# Tuning a minibinder against a Chlamydiota phosphoglycerate mutase

The starting design is a 67-residue minibinder built from strands and loops, and it has no reliably predicted way of sitting on its target, the 2,3-bisphosphoglycerate-dependent phosphoglycerate mutase from Chlamydiota.

Target sequence: MNLYLMQHGQANLKEIDMEESLSEKGQEIIKNSAIGLTKIPISFDVIICSPKKRSKQTAQIIADVFNFPKEKIIETEKVKPLAPAEETLDFISQYERVFIAGHLPSIKAIISFLLYSRSTINIDIQNGGCTKLDIEKDENILKWHLTPNILKRMI

Starting binder sequence: QKKEFREIDSSKPFVDLNGTKFPLRFVENGDVVLLAARDKDGKSDTVHFLIREGDKIFLKEINFPVN

In silico complex, binder last:
């Protein structure tokens, strides 16, 4: 399985938007990160998002940039901010190539679980940053972690 | 090129990449692991390229200013 984990874009505070939608800057950064991802070897069969608006908006921007079918975007509680890593991984096991528009801390929990780390892995995950892991029969492999700044430079 | 890489102390279970402790067991022989992290001054990102050759691990770093 190929697994891509993107932290959702910068969101508005609840005081500004009750649903914590993506800010204008958050939308721009996600769009630039998505365009950067089109410049490297990446492929996925499904985009998964949580019910949170910031996650759904991030997934939609990824889909738009990749010309990805909107009907293959899946919304599930299994990728919410506090989702247990095992529940997320059990849900996605039915797919071969998965892109998750996800949240902290669950993204770090998934990475730590897959790499058999007893402590939370301390990778600097920014809004619009993306991590690739390969899930293999005998081992799981961290392939890369890219920041929005690096992804933008690939454009 | 590998000559631009420096060997790191692989006797420890991890390497410190700008305050991020990355476990070295995740660097596979024959692969290149690429990790971007924000520098402590907040003005740039450093991309860390890790490569394993047998018992030795090598690191290359490239700095990219934040615009």
């Amino acid at each position: 399985m190929n697994l891509y984990l993107m932290q959702h874009g910068q969101a508005n505070l609840k005081e500004i938007d009750m649903e914590e939608s993506l800010s204008e800057k958050g939308q721009e950064i996600i769009k630039n990160s998505a365009i950067g991802l089109t410049k490297i070897p990446i492929s996925f069969d499904v985009i998964i998002c949580s019910p949170k608006k910031r996650s759904k908006q991030t997934a939609q921007i990824i889909a738009d940039v990749f010309n990805f079918p909107k009907e293959k975007i899946i919304e599930t509680e299994k990728v919410k901010p506090l989702a247990p890593a095992e529940e997320t991984l059990d849900f996605i096991s039915q797919y071969e190539r998965v892109f998750i528009a996800g949240h902290l801390p669950s993204i770090k929990a998934i990475i730590s679980f897959l790499l058999y780390s007893r402590s939370t892995i301390n990778i600097d995950i920014q809004n619009g940053g993306c991590t690739k892991l390969d899930i293999e029969k005998d081992e799981n492999i961290l392939k890369w972690h890219l920041t929005p700044n690096i992804l933008k430079r690939m454009i | 090129q590998k000559k631009e890489f420096r060997e790191i102390d692989s006797s420890k279970p991890f390497v410190d990449l700008n305050g991020t402790k990355f476990p070295l067991r995740f660097v596979e022989n024959g692969d290149v692991v690429l990790l971007a992290a924000r520098d402590k001054d907040g003005k740039s990102d450093t991309v860390h390229f890790l490569i394993r050759e047998g018992d030795k691990i090598f690191l290359k770093e490239i700095n990219f200013p934040v615009n």

All structures and binding effects here are computed, not measured. Each round makes one or more swaps in the template, meaning the best binder so far.

## Round 1: V66N

V66, in a loop at the binder's C-terminus, becomes a polar asparagine. Predicted binding is reduced. Neither version has a dependable placement, so contacts cannot explain the loss.

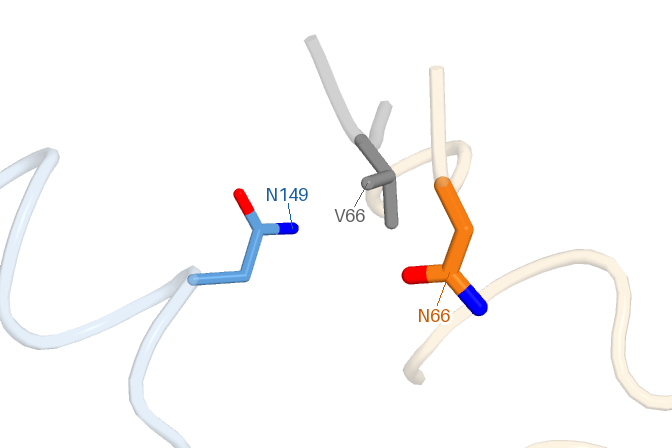
V66N near target N149, with the old side chain gray, the new one orange and target residues blue. The close-ups each come from a single predicted structure, whose polar contacts are dashed; the description keeps to bonds found in a majority of the models.

## Round 2: L35N

Asparagine replaces L35, on binder strand 3, which has no assignable partner. The variant scores below the template. It remains unplaced, though asparagine's low preference for strands could contribute to the loss.

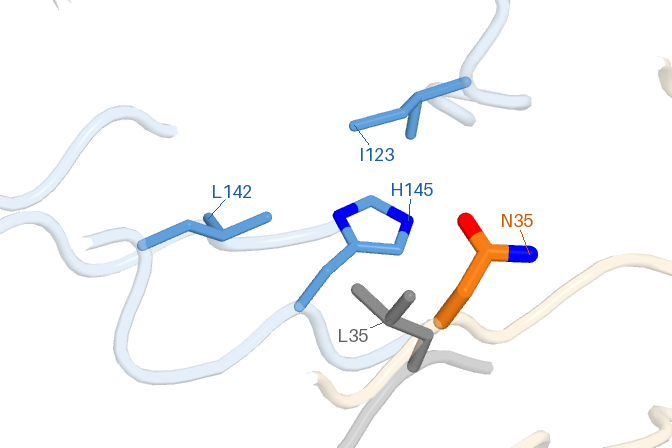
L35N with target I123, L142 and H145.

## Round 3: E28D

This swap shortens the binder's loop residue E28 while keeping its negative charge. Predicted binding is essentially unchanged, and the placement is still uncertain.

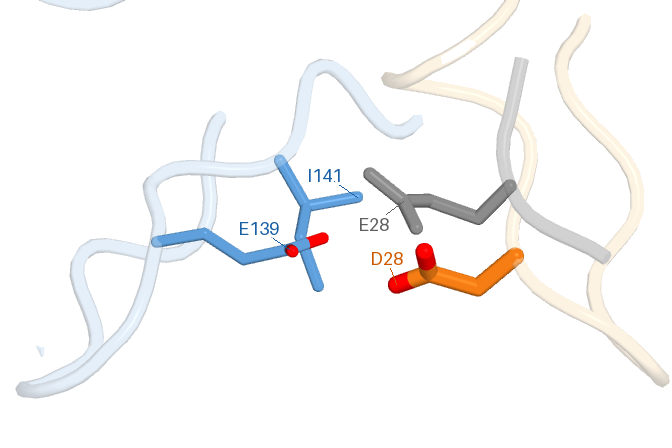
E28D beside target E139 and I141.

## Round 4: R25S/I51K

The binder gives up a positive charge at loop position 25 and acquires one at position 51 on strand 4. The pair scores about level with the template and is not kept. There are no trustworthy contacts to interpret.

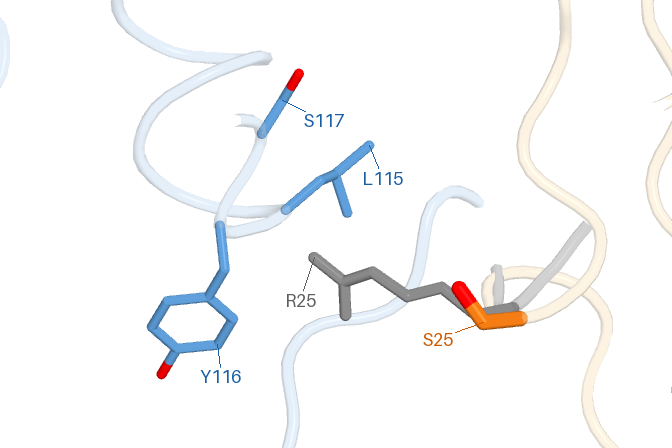
R25S with target L115, Y116 and S117.

## Round 5: T20E/P65W

Binder strand 2 receives an acid, and strand 5 trades proline for a bulky tryptophan. The result is a predicted loss. With the binder still unsettled, neither swap can be singled out.

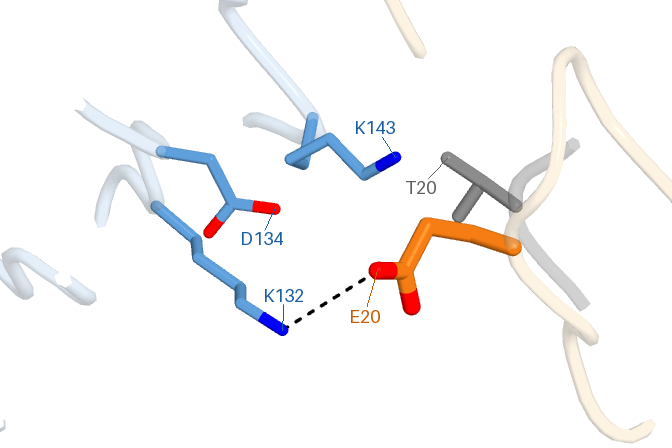
T20E near target K132, D134 and K143, with the old binder laid onto the new pose.

## Round 6: E28K

Lysine reverses the charge of binder E28, which has no defined contacts. The predicted gain is large, and this becomes the template.

The binder now docks in a definite way, with K28 against target E139 and I141, and its strand 3 pairing through backbone hydrogen bonds with target K143 and H145. Glutamate and aspartate were probably both repelled by target E139, whereas lysine complements it, although no salt bridge is modelled.

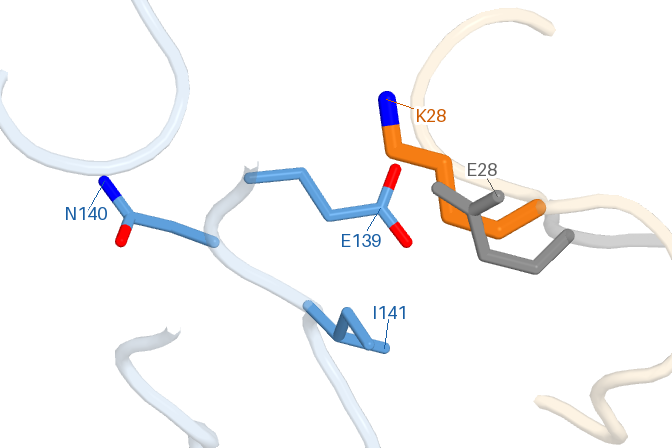
E28K with target E139, N140 and I141.

## Round 7: K28M

Binder K28, resting on target E139 and I141, becomes a similarly sized but neutral methionine. Predicted binding is much weaker. M28 only grazes those residues, and binder R25 loses its hydrogen bond to the target Y116 backbone. Removing the acid at 28 thus seems insufficient, and the positive charge itself probably matters.

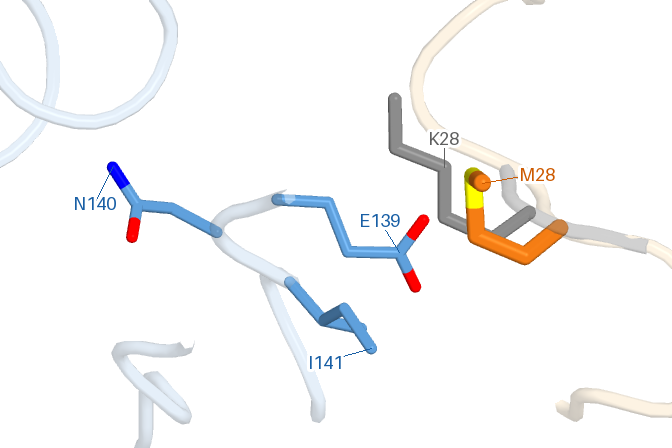
K28M with target E139, N140 and I141.

## Round 8: A36L

Leucine replaces binder A36, which pairs backbone to backbone with target H145 and nestles against L146, T147 and I150. The variant is predicted to bind far worse. It no longer docks reliably, suggesting that there is room for a methyl group but not for leucine.

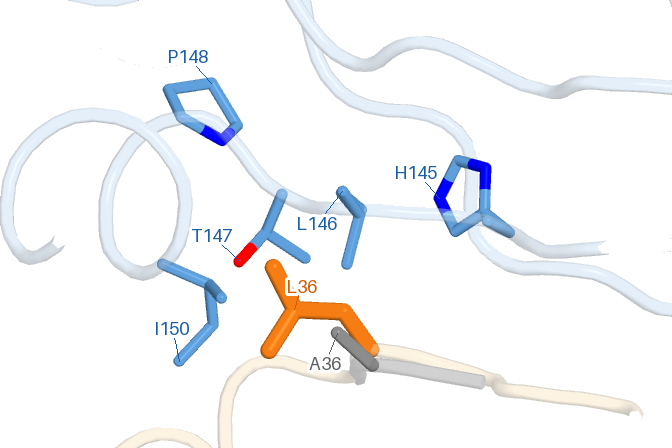
A36L laid onto the earlier pose, among target H145, L146, T147 and I150.

## Round 9: L35M/D45T

Binder L35 only brushes target L142 and H145, while D45, on binder strand 4, hydrogen-bonds to target T147 and N149 and lies against I150. Swapping both brings a large predicted loss and leaves no dependable pose. Losing the carboxylate's hydrogen bonds is a plausible cause, but the methionine may also contribute.

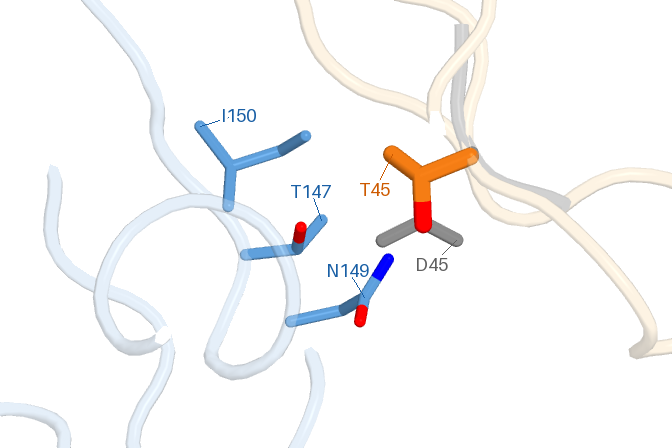
D45T laid onto the earlier pose, with target T147, N149 and I150.

## Round 10: D31T/A36E

Both swaps fall on binder strand 3, where D31 forms a salt bridge with target K143 and A36 fits against target L146, T147 and I150. Predicted binding is sharply reduced. The placement becomes uncertain, perhaps through the missing salt bridge, a glutamate crowding the alanine site, or both.

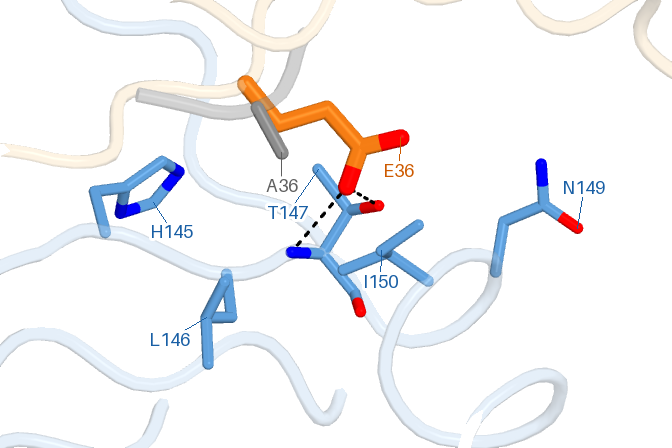
A36E with target H145, L146, T147, N149 and I150.

## Round 11: L34S/P65L

Binder L34 pairs with the backbone of target K143 and H145 and leans on W144 and L146. The backbone of binder P65 hydrogen-bonds to target R153. With both swapped, the design scores far below the template.

The hydrogen bonds survive, but S34 lacks leucine's packing. A small polar residue may support this strand poorly, though its effect cannot be separated from that of removing the proline.

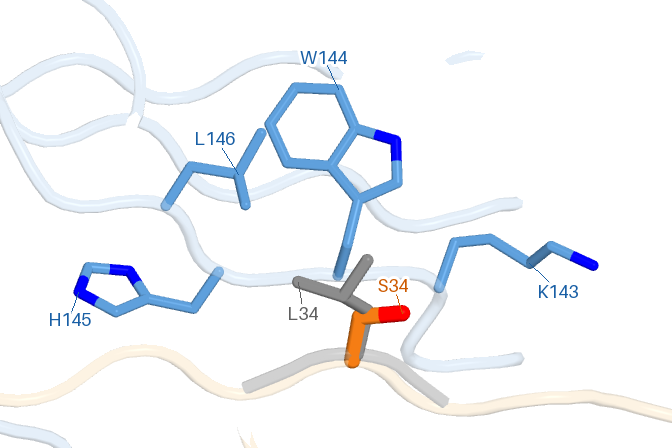
L34S opposite target K143, W144, H145 and L146.

## Round 12: R25M

Methionine replaces binder R25, which hydrogen-bonds to the backbone of target L115 and Y116. Predicted binding is much weaker. M25 finds no lasting partner, and a new hydrogen bond from the binder's F64 backbone to target N149 does not compensate. Arginine probably anchors this loop by donating hydrogen bonds, which methionine's side chain cannot do.

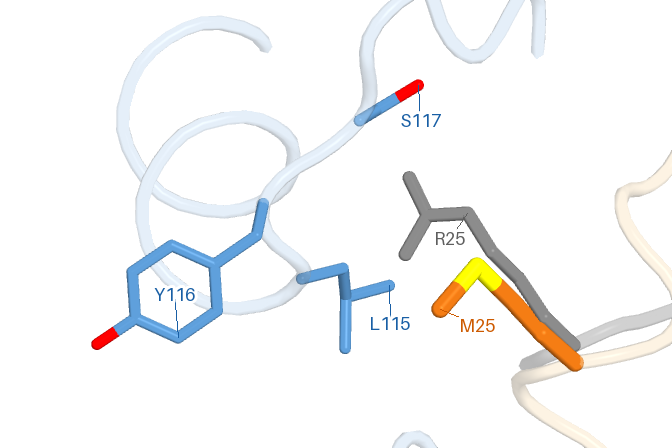
R25M beside target L115, Y116 and S117.

## Round 13: K28R/D45H

Arginine keeps the binder's positive charge beside target E139 and I141, while histidine replaces the aspartate bonded to target T147 and N149. A large predicted loss follows, with no reliable docking. This echoes round 9 and casts suspicion on replacing D45, but neither round isolates it.

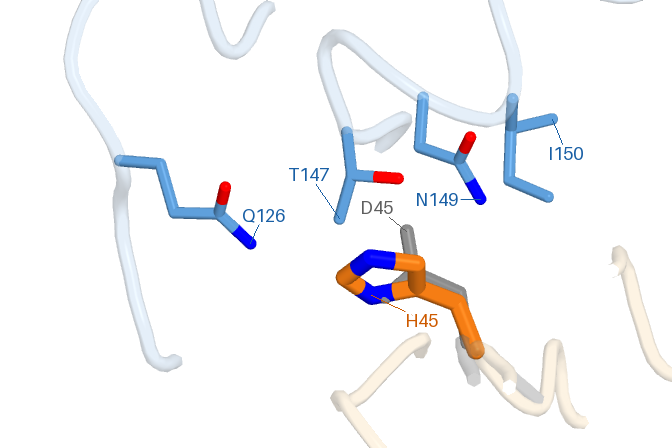
D45H laid onto the earlier pose, near target Q126, T147, N149 and I150.

## Round 14: L34I

Binder L34, lying against target W144 and L146, becomes its beta-branched isomer. Predicted binding is improved, and the swap joins the template.

I34 keeps the backbone pairing with target K143 and H145 but, like serine, loses the side-chain packing. That packing therefore looks dispensable. Isoleucine's strong preference for strands may instead steady the paired backbone.

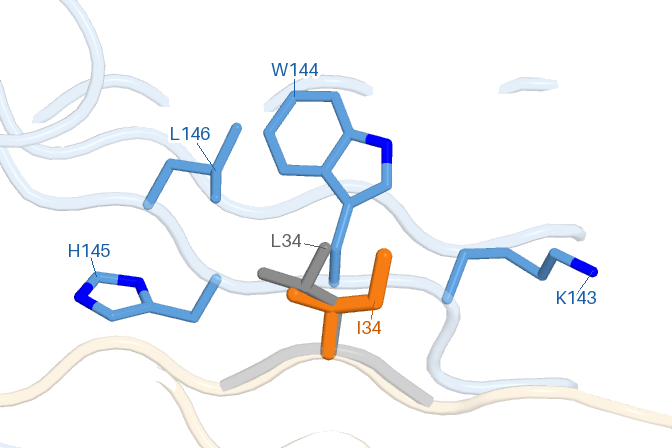
L34I opposite target K143, W144, H145 and L146.

## Round 15: I51K/N63I

These swaps lie on binder strands 4 and 5, where neither old residue touches the target consistently. The pair is predicted to bind better, and both are carried forward.

The new residues also make no persistent target contact, so the interface does not explain the gain. An effect on the binder's own fold is possible, but neither swap can be credited alone.

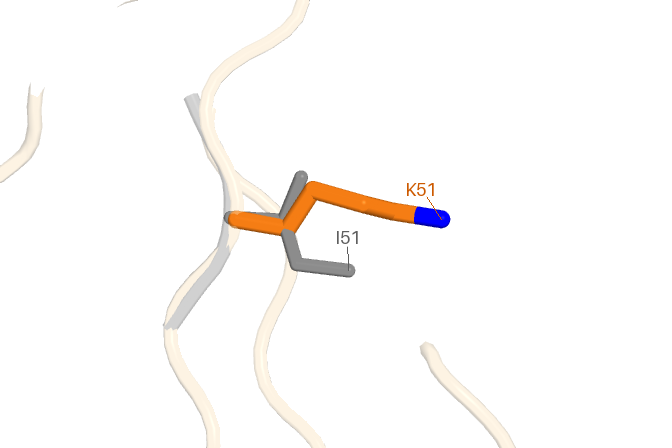
I51K, with no target residue close enough to draw.

## Round 16: A37L

Leucine enlarges A37, on binder strand 3, which just reaches target T147. Predicted binding is about the same, so the template stays.

L37 skims target I123. Binder R38 gains a hydrogen bond to target Q126, and packing against target T147 passes from binder A36 to D45. These small shifts may cancel out.

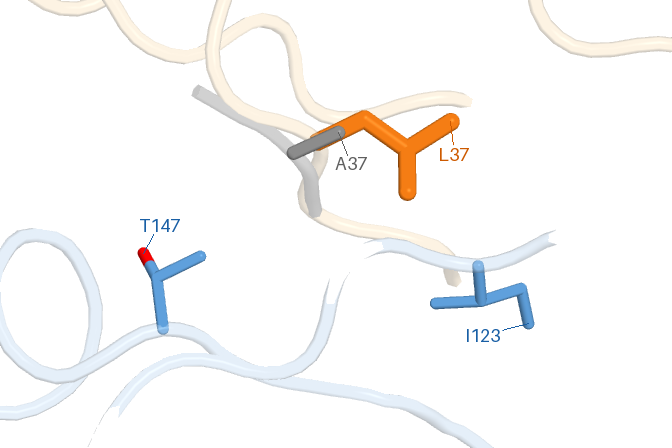
A37L with target I123 and T147.

## Round 17: A36Y/F64L

Tyrosine takes the place of binder A36 against target L146, T147 and I150, and leucine replaces binder F64, which rests on target I150 and R153. The variant scores far below the template and loses its defined placement. Crowding at 36 would fit the leucine and glutamate results there, although losing the ring at 64 may add to it.

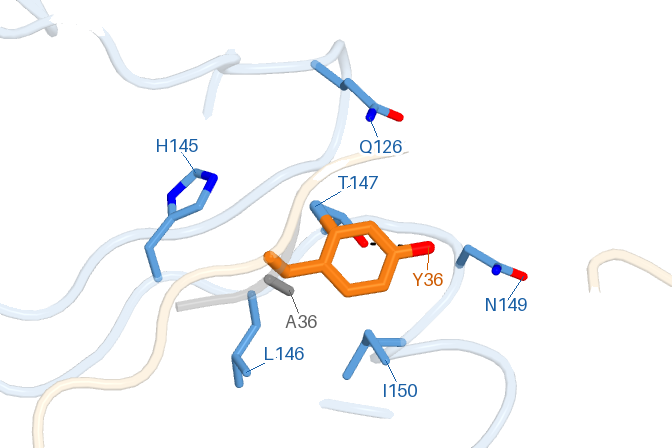
A36Y among target H145, L146, T147 and I150.

## Round 18: F64Y

This swap adds a hydroxyl to the binder ring that covers target I150 and R153. Predicted binding is effectively unchanged, and the template keeps phenylalanine. Y64 has the same partners, suggesting that the ring does the work.

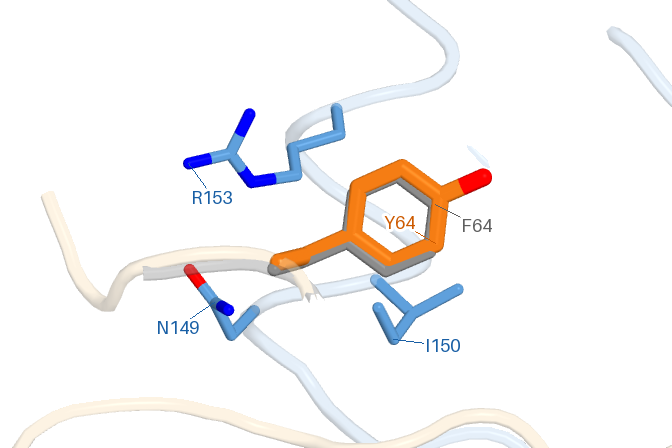
F64Y with target N149, I150 and R153.

## The best design and what this target wants

The best design carries E28K/L34I/I51K/N63I. It has a well-defined modelled interface and is predicted to bind far better than the start.

Final binder sequence: QKKEFREIDSSKPFVDLNGTKFPLRFVKNGDVVILAARDKDGKSDTVHFLKREGDKIFLKEIIFPVN

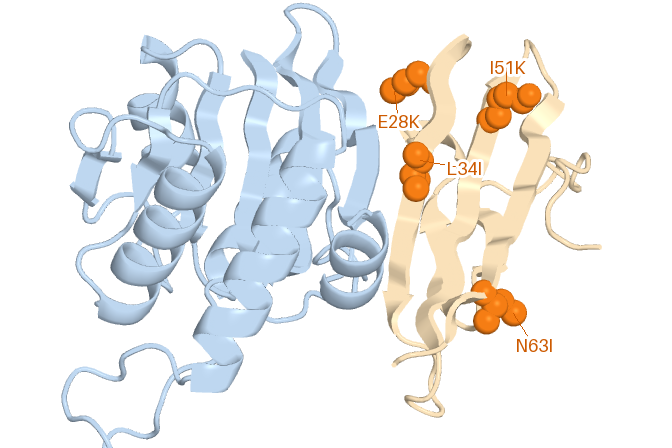
The final complex, with the target pale blue, the binder pale orange and side chains that differ from the start as orange spheres.

The predictions favor a binder strand that pairs with target K143 and H145 through the backbone of positions 34 and 36. Isoleucine is the best residue tried at 34, and alanine at 36. On the same strand, binder V33 contacts target L142, and binder D31 forms a salt bridge with target K143.

In the binder's preceding loop, they favor lysine at 28, beside target E139 and I141, and arginine at 25, bonded to the backbone of target L115 and Y116. Binder F26 rests on target L115 and I121, binder F22 on target L142, and binder T20 on target N122, though no swap tests these three individually.

Around the target's C-terminal helix, the favored design has aspartate at 45 for hydrogen bonds to target T147 and N149, valine at 47 against target I150, and an aromatic ring at 64, where phenylalanine and tyrosine serve about equally. The binder's P65 backbone bonds to target R153.

The predictions argue against an acid or methionine at binder position 28, methionine at 25, and added bulk at 36. Replacing binder D31, D45 or P65, or putting serine at 34, also looks risky, although that evidence comes only from paired swaps.